# A nanobody against a Mur ligase C-terminal domain

One leucine, projecting from a helix of a bacterial Mur ligase C-terminal domain-containing protein, meets both the framework and CDR3 of the starting nanobody.

Target: MSFVYQLVKEFKIKDYLFTKSVNSFKGLEHRHEIFYIKKNISFINDSKGTSFEATKNALFSNKNIYWILGGYPKKDDFFSIKNFKKNIIKAYVIGKNTSFFEKQISNKIPYIVSGDLNKAIKDIYNDIKLTKNIKATILLSPAAASYDQFKNFEERGKYFKSLIKKNKKIFYV

Starting binder: QVQLQESGGGLVQAGGSLRLSCAASGNTFSFDAIGWYRQAPGKEREFVAAILKGGDTNYADSVKGRFTISRDNAKNTVYLQMNSLKPEDTAVYYCASVASSYWGQGTQVTVSS

Computed backbone of the complex, before any changes:
Amino acid sequence: MSFVYQLVKEFKIKDYLFTKSVNSFKGLEHRHEIFYIKKNISFINDSKGTSFEATKNALFSNKNIYWILGGYPKKDDFFSIKNFKKNIIKAYVIGKNTSFFEKQISNKIPYIVSGDLNKAIKDIYNDIKLTKNIKATILLSPAAASYDQFKNFEERGKYFKSLIKKNKKIFYV
Amino acid sequence: QVQLQESGGGLVQAGGSLRLSCAASGNTFSFDAIGWYRQAPGKEREFVAAILKGGDTNYADSVKGRFTISRDNAKNTVYLQMNSLKPEDTAVYYCASVASSYWGQGTQVTVSS
Repeated sequence: MSFVYQLVKEFKIKDYLFTKSVNSFKGLEHRHEIFYIKKNISFINDSKGTSFEATKNALFSNKNIYWILGGYPKKDDFFSIKNFKKNIIKAYVIGKNTSFFEKQISNKIPYIVSGDLNKAIKDIYNDIKLTKNIKATILLSPAAASYDQFKNFEERGKYFKSLIKKNKKIFYV
Repeated sequence: QVQLQESGGGLVQAGGSLRLSCAASGNTFSFDAIGWYRQAPGKEREFVAAILKGGDTNYADSVKGRFTISRDNAKNTVYLQMNSLKPEDTAVYYCASVASSYWGQGTQVTVSS
């Protein structure tokens, strides 16, 4: 897994096409799906990440992460975030249960409550431009079920991808 | 909230050097991702350099090879070492923090010929 991922990242434009081909497997959509790469920014749809345990690999495997999280929390979930803090630049909390997610990350990583995916993407844009051209990852890996704002995680993932495609001009870094 | 302070600006002759500092008090996350920008009179604010807590850096082409950005985690300070300064480098220099989405007050750099 790590070797295949690193190989894909070495081919910039070809990385997008190669990753899109790999992610065409039905089981890979919404699971660590790299669906767009613009210059030095990778966009990852991990909407299937419905608990912290399910999101850990995405947080471990990527650098300079702008992390979108939140939704309907898994009962008794605990964010063992200490070992992933160095990979996370800032967290963007969405959904209707923000206090649960804020409690998990407060005083551990910087964050803002964006509320929904559209606002989170705009907030990320305003932040990421401050460190222009550095390699970065925009990651939807919610550590939450989607039922507070969406029918299912597939709808959440598809909406995220559609928002990025609609707004790809604003990510000219 | 977050308080960013730039320092180290001043008047210097062309070919000289200055070191700018960006320090924050309070929130230690303020230094996780720092960008330096500059604005000359009558011009738009332009990117100079950036550093992330993992050590990744980037530079504008106009300063690459002359400027070096670094961080001192013990002091919660980011430095911009500016060597071989040119009159074209005259500007107000700002640091900005991703964590707070906030800009510092700026420090003037003036390079005389």

That residue is target Leu130. Numbering runs sequentially along each chain, without an antibody scheme. None of these binders was made or assayed, so all structures and binding effects are predictions. Each candidate modifies the current lead, initially the starting binder.

## CDR1 and its surroundings

Q: Binder Asp32 only grazes target Ile89 and Pro110. What does D32Y do?

A: It is predicted to be deleterious. The tyrosine packs against target Ile88, Ile89, Ile109 and Pro110 and hydrogen-bonds to the Lys108 backbone. However, binder Lys53 and Ala99 lose their hydrogen bonds, suggesting that the ring displaces neighbouring loops.

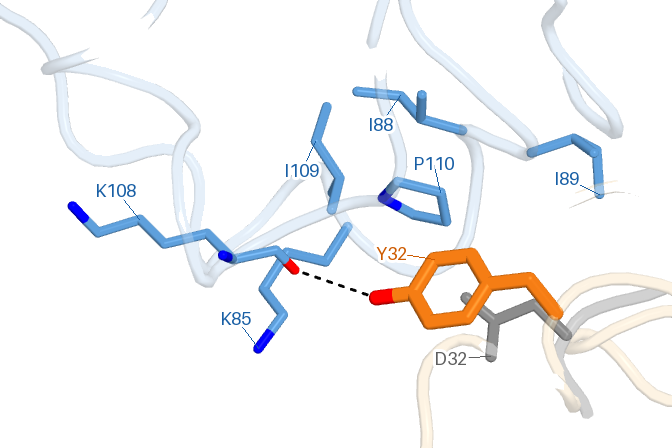
D32Y (old side chain gray, new orange), with target residues including Ile89, Lys108 and Pro110 in blue. Here and below, any dashes link polar atoms that lie close in one sampled model; the text follows the consensus of the predictions, so the two can differ.

Q: Binder Phe29 covers target Asn107 through Pro110, Ala33 skims Ile89 and Thr131, and Ser101 hydrogen-bonds to Lys90 and Asp127. How do F29I, A33T and S101G fare together?

A: The candidate scores below the current lead. Neither Ile29 nor Gly101 keeps steady contact, while Thr33 remains marginal. Either loss could be responsible.

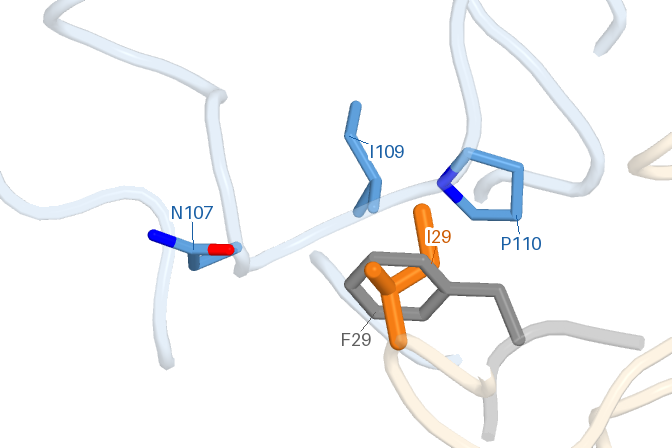
F29I near target Asn107, Ile109 and Pro110, with the old binder superposed on the new pose.

Q: What about F29L alone, over that same target stretch?

A: Predicted affinity is lower. Leucine reaches target Asn107 and Lys108 but misses Ile109 and Pro110, so the broader ring probably covers this nonpolar patch better.

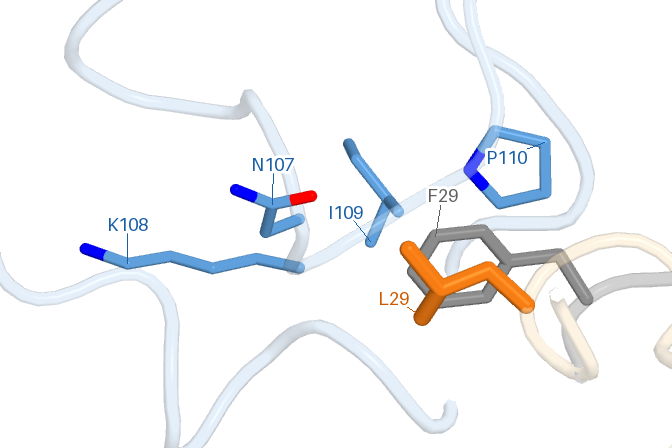
F29L beside target Asn107 through Pro110.

Q: Binder Phe31 has no lasting target contact. Does F31L matter?

A: The predicted effect is positive, and this candidate becomes the current lead. Leu31 also stays off the target, but binder Tyr37 gains a hydrogen bond to the target Leu130 backbone. The benefit may be indirect.

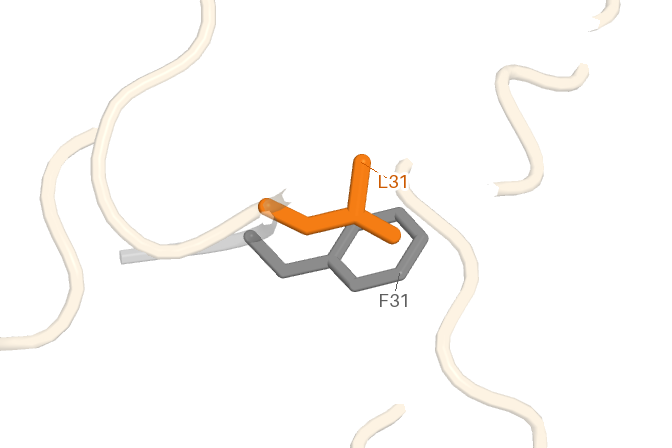
F31L, with no target residue near enough to draw.

## CDR2, CDR3 and the central patch

Q: Binder Leu52 nestles among target Asn64, Ile89, Thr131 and Ile134. What follows from L52W?

A: The modelled interaction gets much weaker, and no reliable binding pose emerges. Tryptophan is probably too large for this recess.

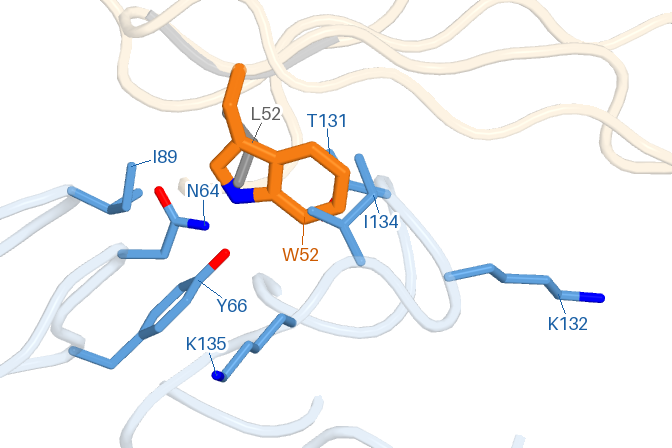
L52W superposed on the earlier pose, among target residues including Asn64, Ile89, Thr131 and Ile134.

Q: Binder Phe29 rests on target Asn107 through Pro110, while Ser97 in CDR3 brushes Leu130. What happens with F29Y and S97N?

A: Predicted affinity is far lower. The binder cannot be placed confidently, so contacts cannot show whether the added hydroxyl, the amide or both are responsible.

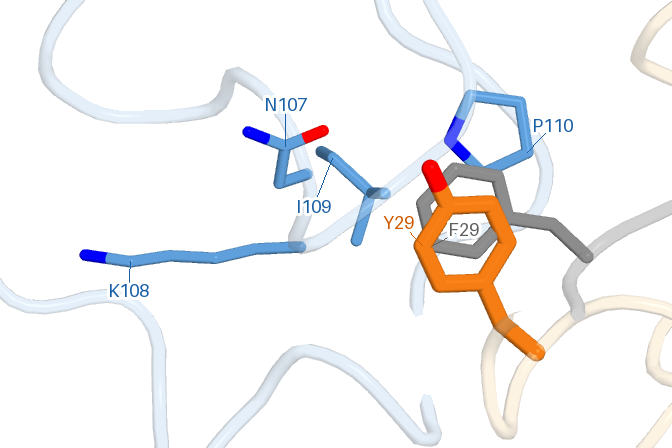
F29Y with target Asn107 through Pro110.

Q: Binder Leu52 fills its recess, while Val98 contacts target Asp127 and Leu130 and makes a backbone hydrogen bond with Lys90. How does L52F with V98T compare?

A: It scores far below the current lead and lacks a dependable pose. The ring may crowd the recess, as suspected for tryptophan, or threonine's hydroxyl may suit the nonpolar packing poorly.

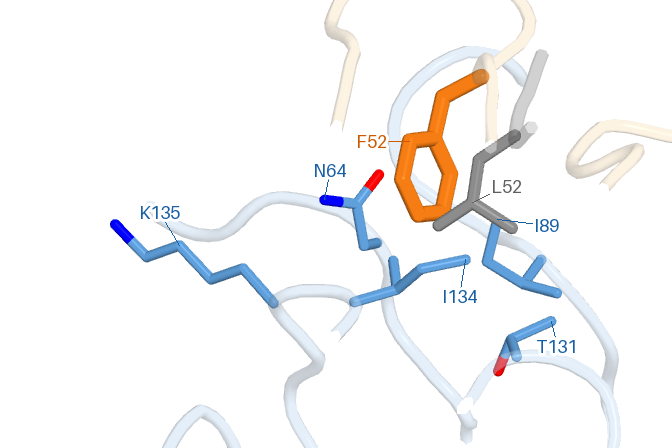
L52F among target Asn64, Ile89, Thr131, Ile134 and Lys135.

Q: Binder Ala33 lightly touches target Ile89 and Thr131, as Ala96 does Leu130. What is the effect of A33M with A96V?

A: The pair is predicted to be strongly deleterious. Both side chains now pack against those same partners, so the contacts do not explain the result. Added bulk may strain the fit.

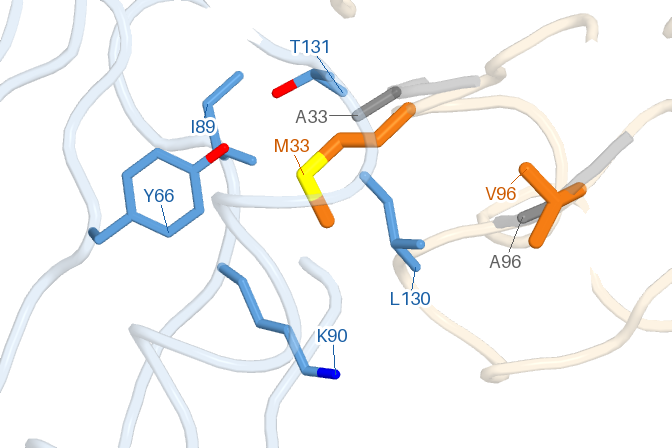
A33M and A96V near target Ile89, Leu130 and Thr131.

Q: Binder Ser97 sits just within reach of target Leu130. What does S97W bring?

A: The predicted effect is strongly negative, leaving the pose uncertain. A bulky indole might distort CDR3 beside its contacting residues.

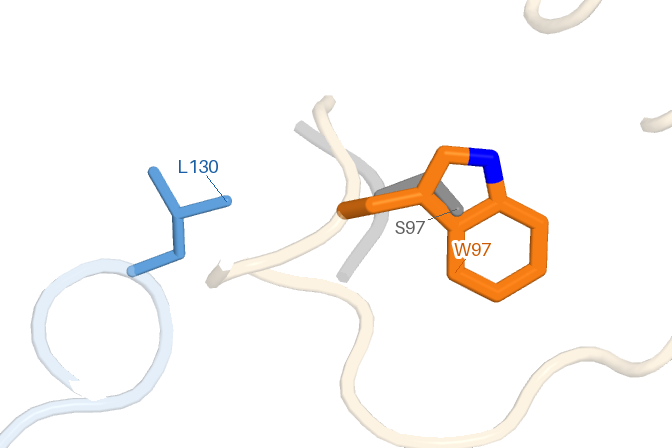
S97W superposed on the earlier pose, beside target Leu130.

## The CDR2 rim and neighbouring positions

Q: Binder Asp56 forms a salt bridge with target Lys63 and hydrogen-bonds to Asn64. Binder Asn58 bonds to the target Lys132 backbone and contacts Ile134, while Ala96 grazes Leu130. What do D56S, N58A and A96M do?

A: The modelled interaction weakens sharply. Ser56 retains target Asn64, Ala58 meets Asn133 and Ile134, and Met96 packs against Leu130, but the salt bridge and Lys132 bond disappear. Lost charge pairing or added bulk at position 96 could contribute.

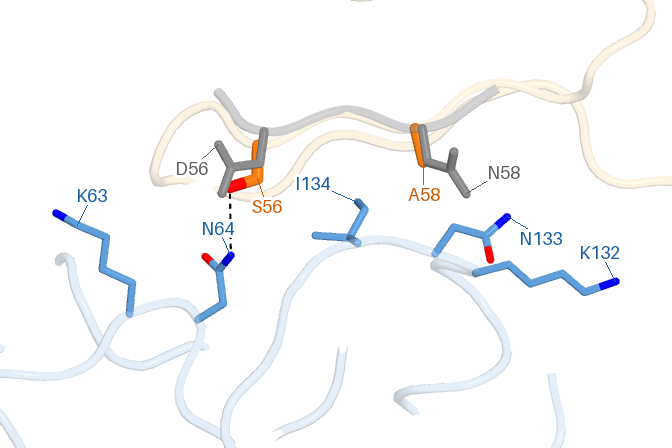
N58A and D56S with target Lys63, Asn64 and Lys132 through Ile134.

Q: Binder Ile34 in CDR1 and Ser97 make glancing contact with target Thr131 and Leu130, respectively. How do I34S and S97A fare?

A: Predicted affinity is much lower. Both contacts stay slight, and although binder Ala33 and Val98 gain packing, Ala99 loses its backbone bond to target Lys90. Serine may be too small to support the fold at position 34, though neither change is isolated.

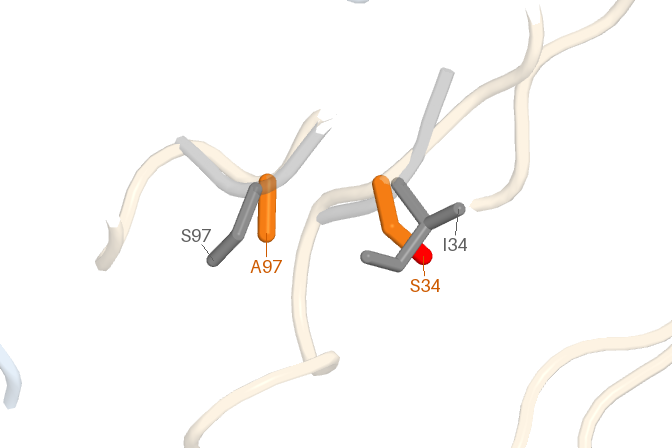
I34S and S97A, with no target residue close enough to show.

Q: Binder Ile34 skims target Thr131, and Asn58 engages Lys132 and Ile134. What comes of I34V with N58G?

A: The pair is predicted to be beneficial and joins the current lead. Gly58 keeps only faint contacts, and binder Tyr37 loses its bond to target Leu130. However, binder Tyr59 gains a backbone hydrogen bond with target Asn133, while Phe47 reaches Thr131 and Val98 reaches Lys90. Glycine may let the backbones approach more closely.

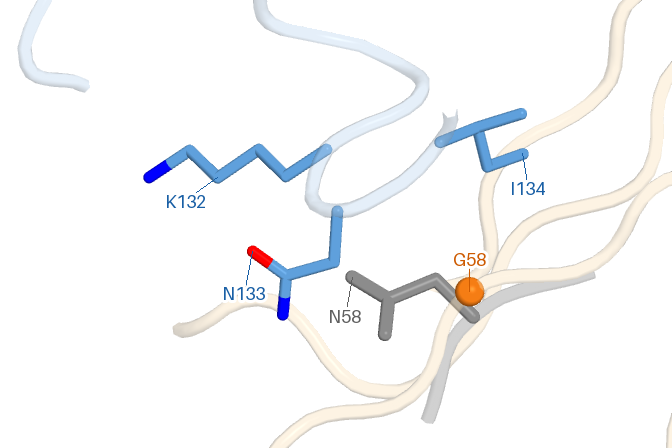
N58G opposite target Lys132, Asn133 and Ile134.

Q: Binder Ser30, Gly54 and Ser100, one in each CDR, lack steady target contacts. What do S30A, G54L and S100T do together?

A: Predicted affinity is higher, and all three carry forward. Leu54 packs against target Lys86, Thr100 brushes Lys90, and Ala30 stays clear. Binder Val98 also regains target Ile89. Leucine against lysine's hydrocarbon stem is a plausible contributor, but no candidate isolates it.

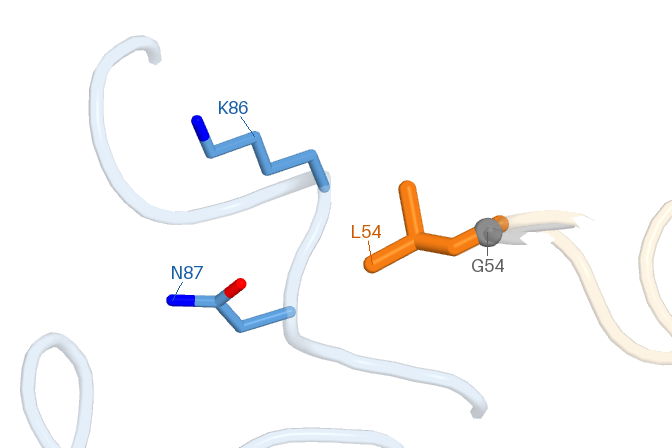
G54L beside target Lys86 and Asn87.

Q: Binder Ala50 rests on target Thr131, and Thr57 grazes Asn133 and Ile134. How does A50E with T57W compare?

A: It scores far below the current lead. Glu50 hydrogen-bonds to the target backbone from Lys132 to Ile134, but binder Tyr59 loses its bond, and Phe47 and Leu52 lose some packing. Burying a charge may cost more than the new bonds repay, and Trp57, still barely in contact, may also interfere.

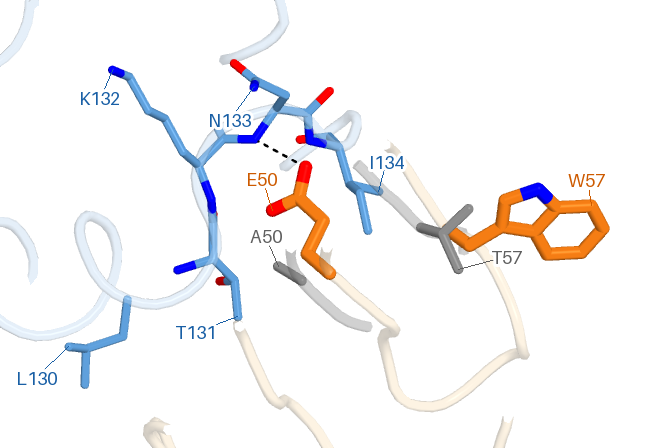
A50E and T57W along target Leu130 through Ile134.

Q: Binder Val34 makes only slight contact with target Thr131. What does V34T do?

A: It is predicted to be neutral, so the current lead stays. Threonine keeps that light touch, and binder Phe47 adds contact with target Asn133. A valine-like shape may be sufficient here.

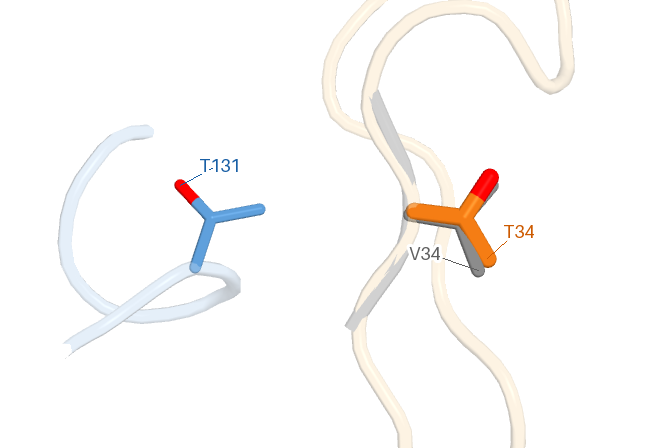
V34T near target Thr131.

## The whole interface

The best design carries S30A, F31L, I34V, G54L, N58G and S100T. It scores far above the start, with a confidently predicted interface.

Final binder: QVQLQESGGGLVQAGGSLRLSCAASGNTFALDAVGWYRQAPGKEREFVAAILKLGDTGYADSVKGRFTISRDNAKNTVYLQMNSLKPEDTAVYYCASVATSYWGQGTQVTVSS

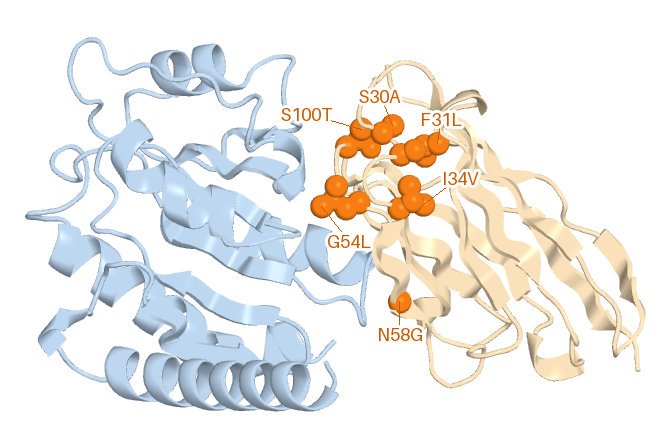
The final complex, with the target pale blue, the binder pale orange and changed side chains as orange spheres.

The predictions favor compact nonpolar residues at the binder's centre: Ala50 against target Thr131, Leu52 between Ile89 and Ile134, and Ala96 and Val98 against Leu130, flanked by framework Tyr37 and Trp103. At the edges, they favor binder Phe29 over target Ile109 and Pro110, along with Leu54 and Gly58, each introduced with other changes.

The favored designs also keep their polar anchors: binder Asp56 with target Lys63, Ser101 with Lys90 and Asp127, and hydrogen bonds involving backbone atoms at binder Lys53, Val98 and Ala99. The predictions disfavor large aromatics at binder positions 32, 52 and 97. Combined changes also caution against bulk at 33 and 96 or a charge at 50, even when these add contacts.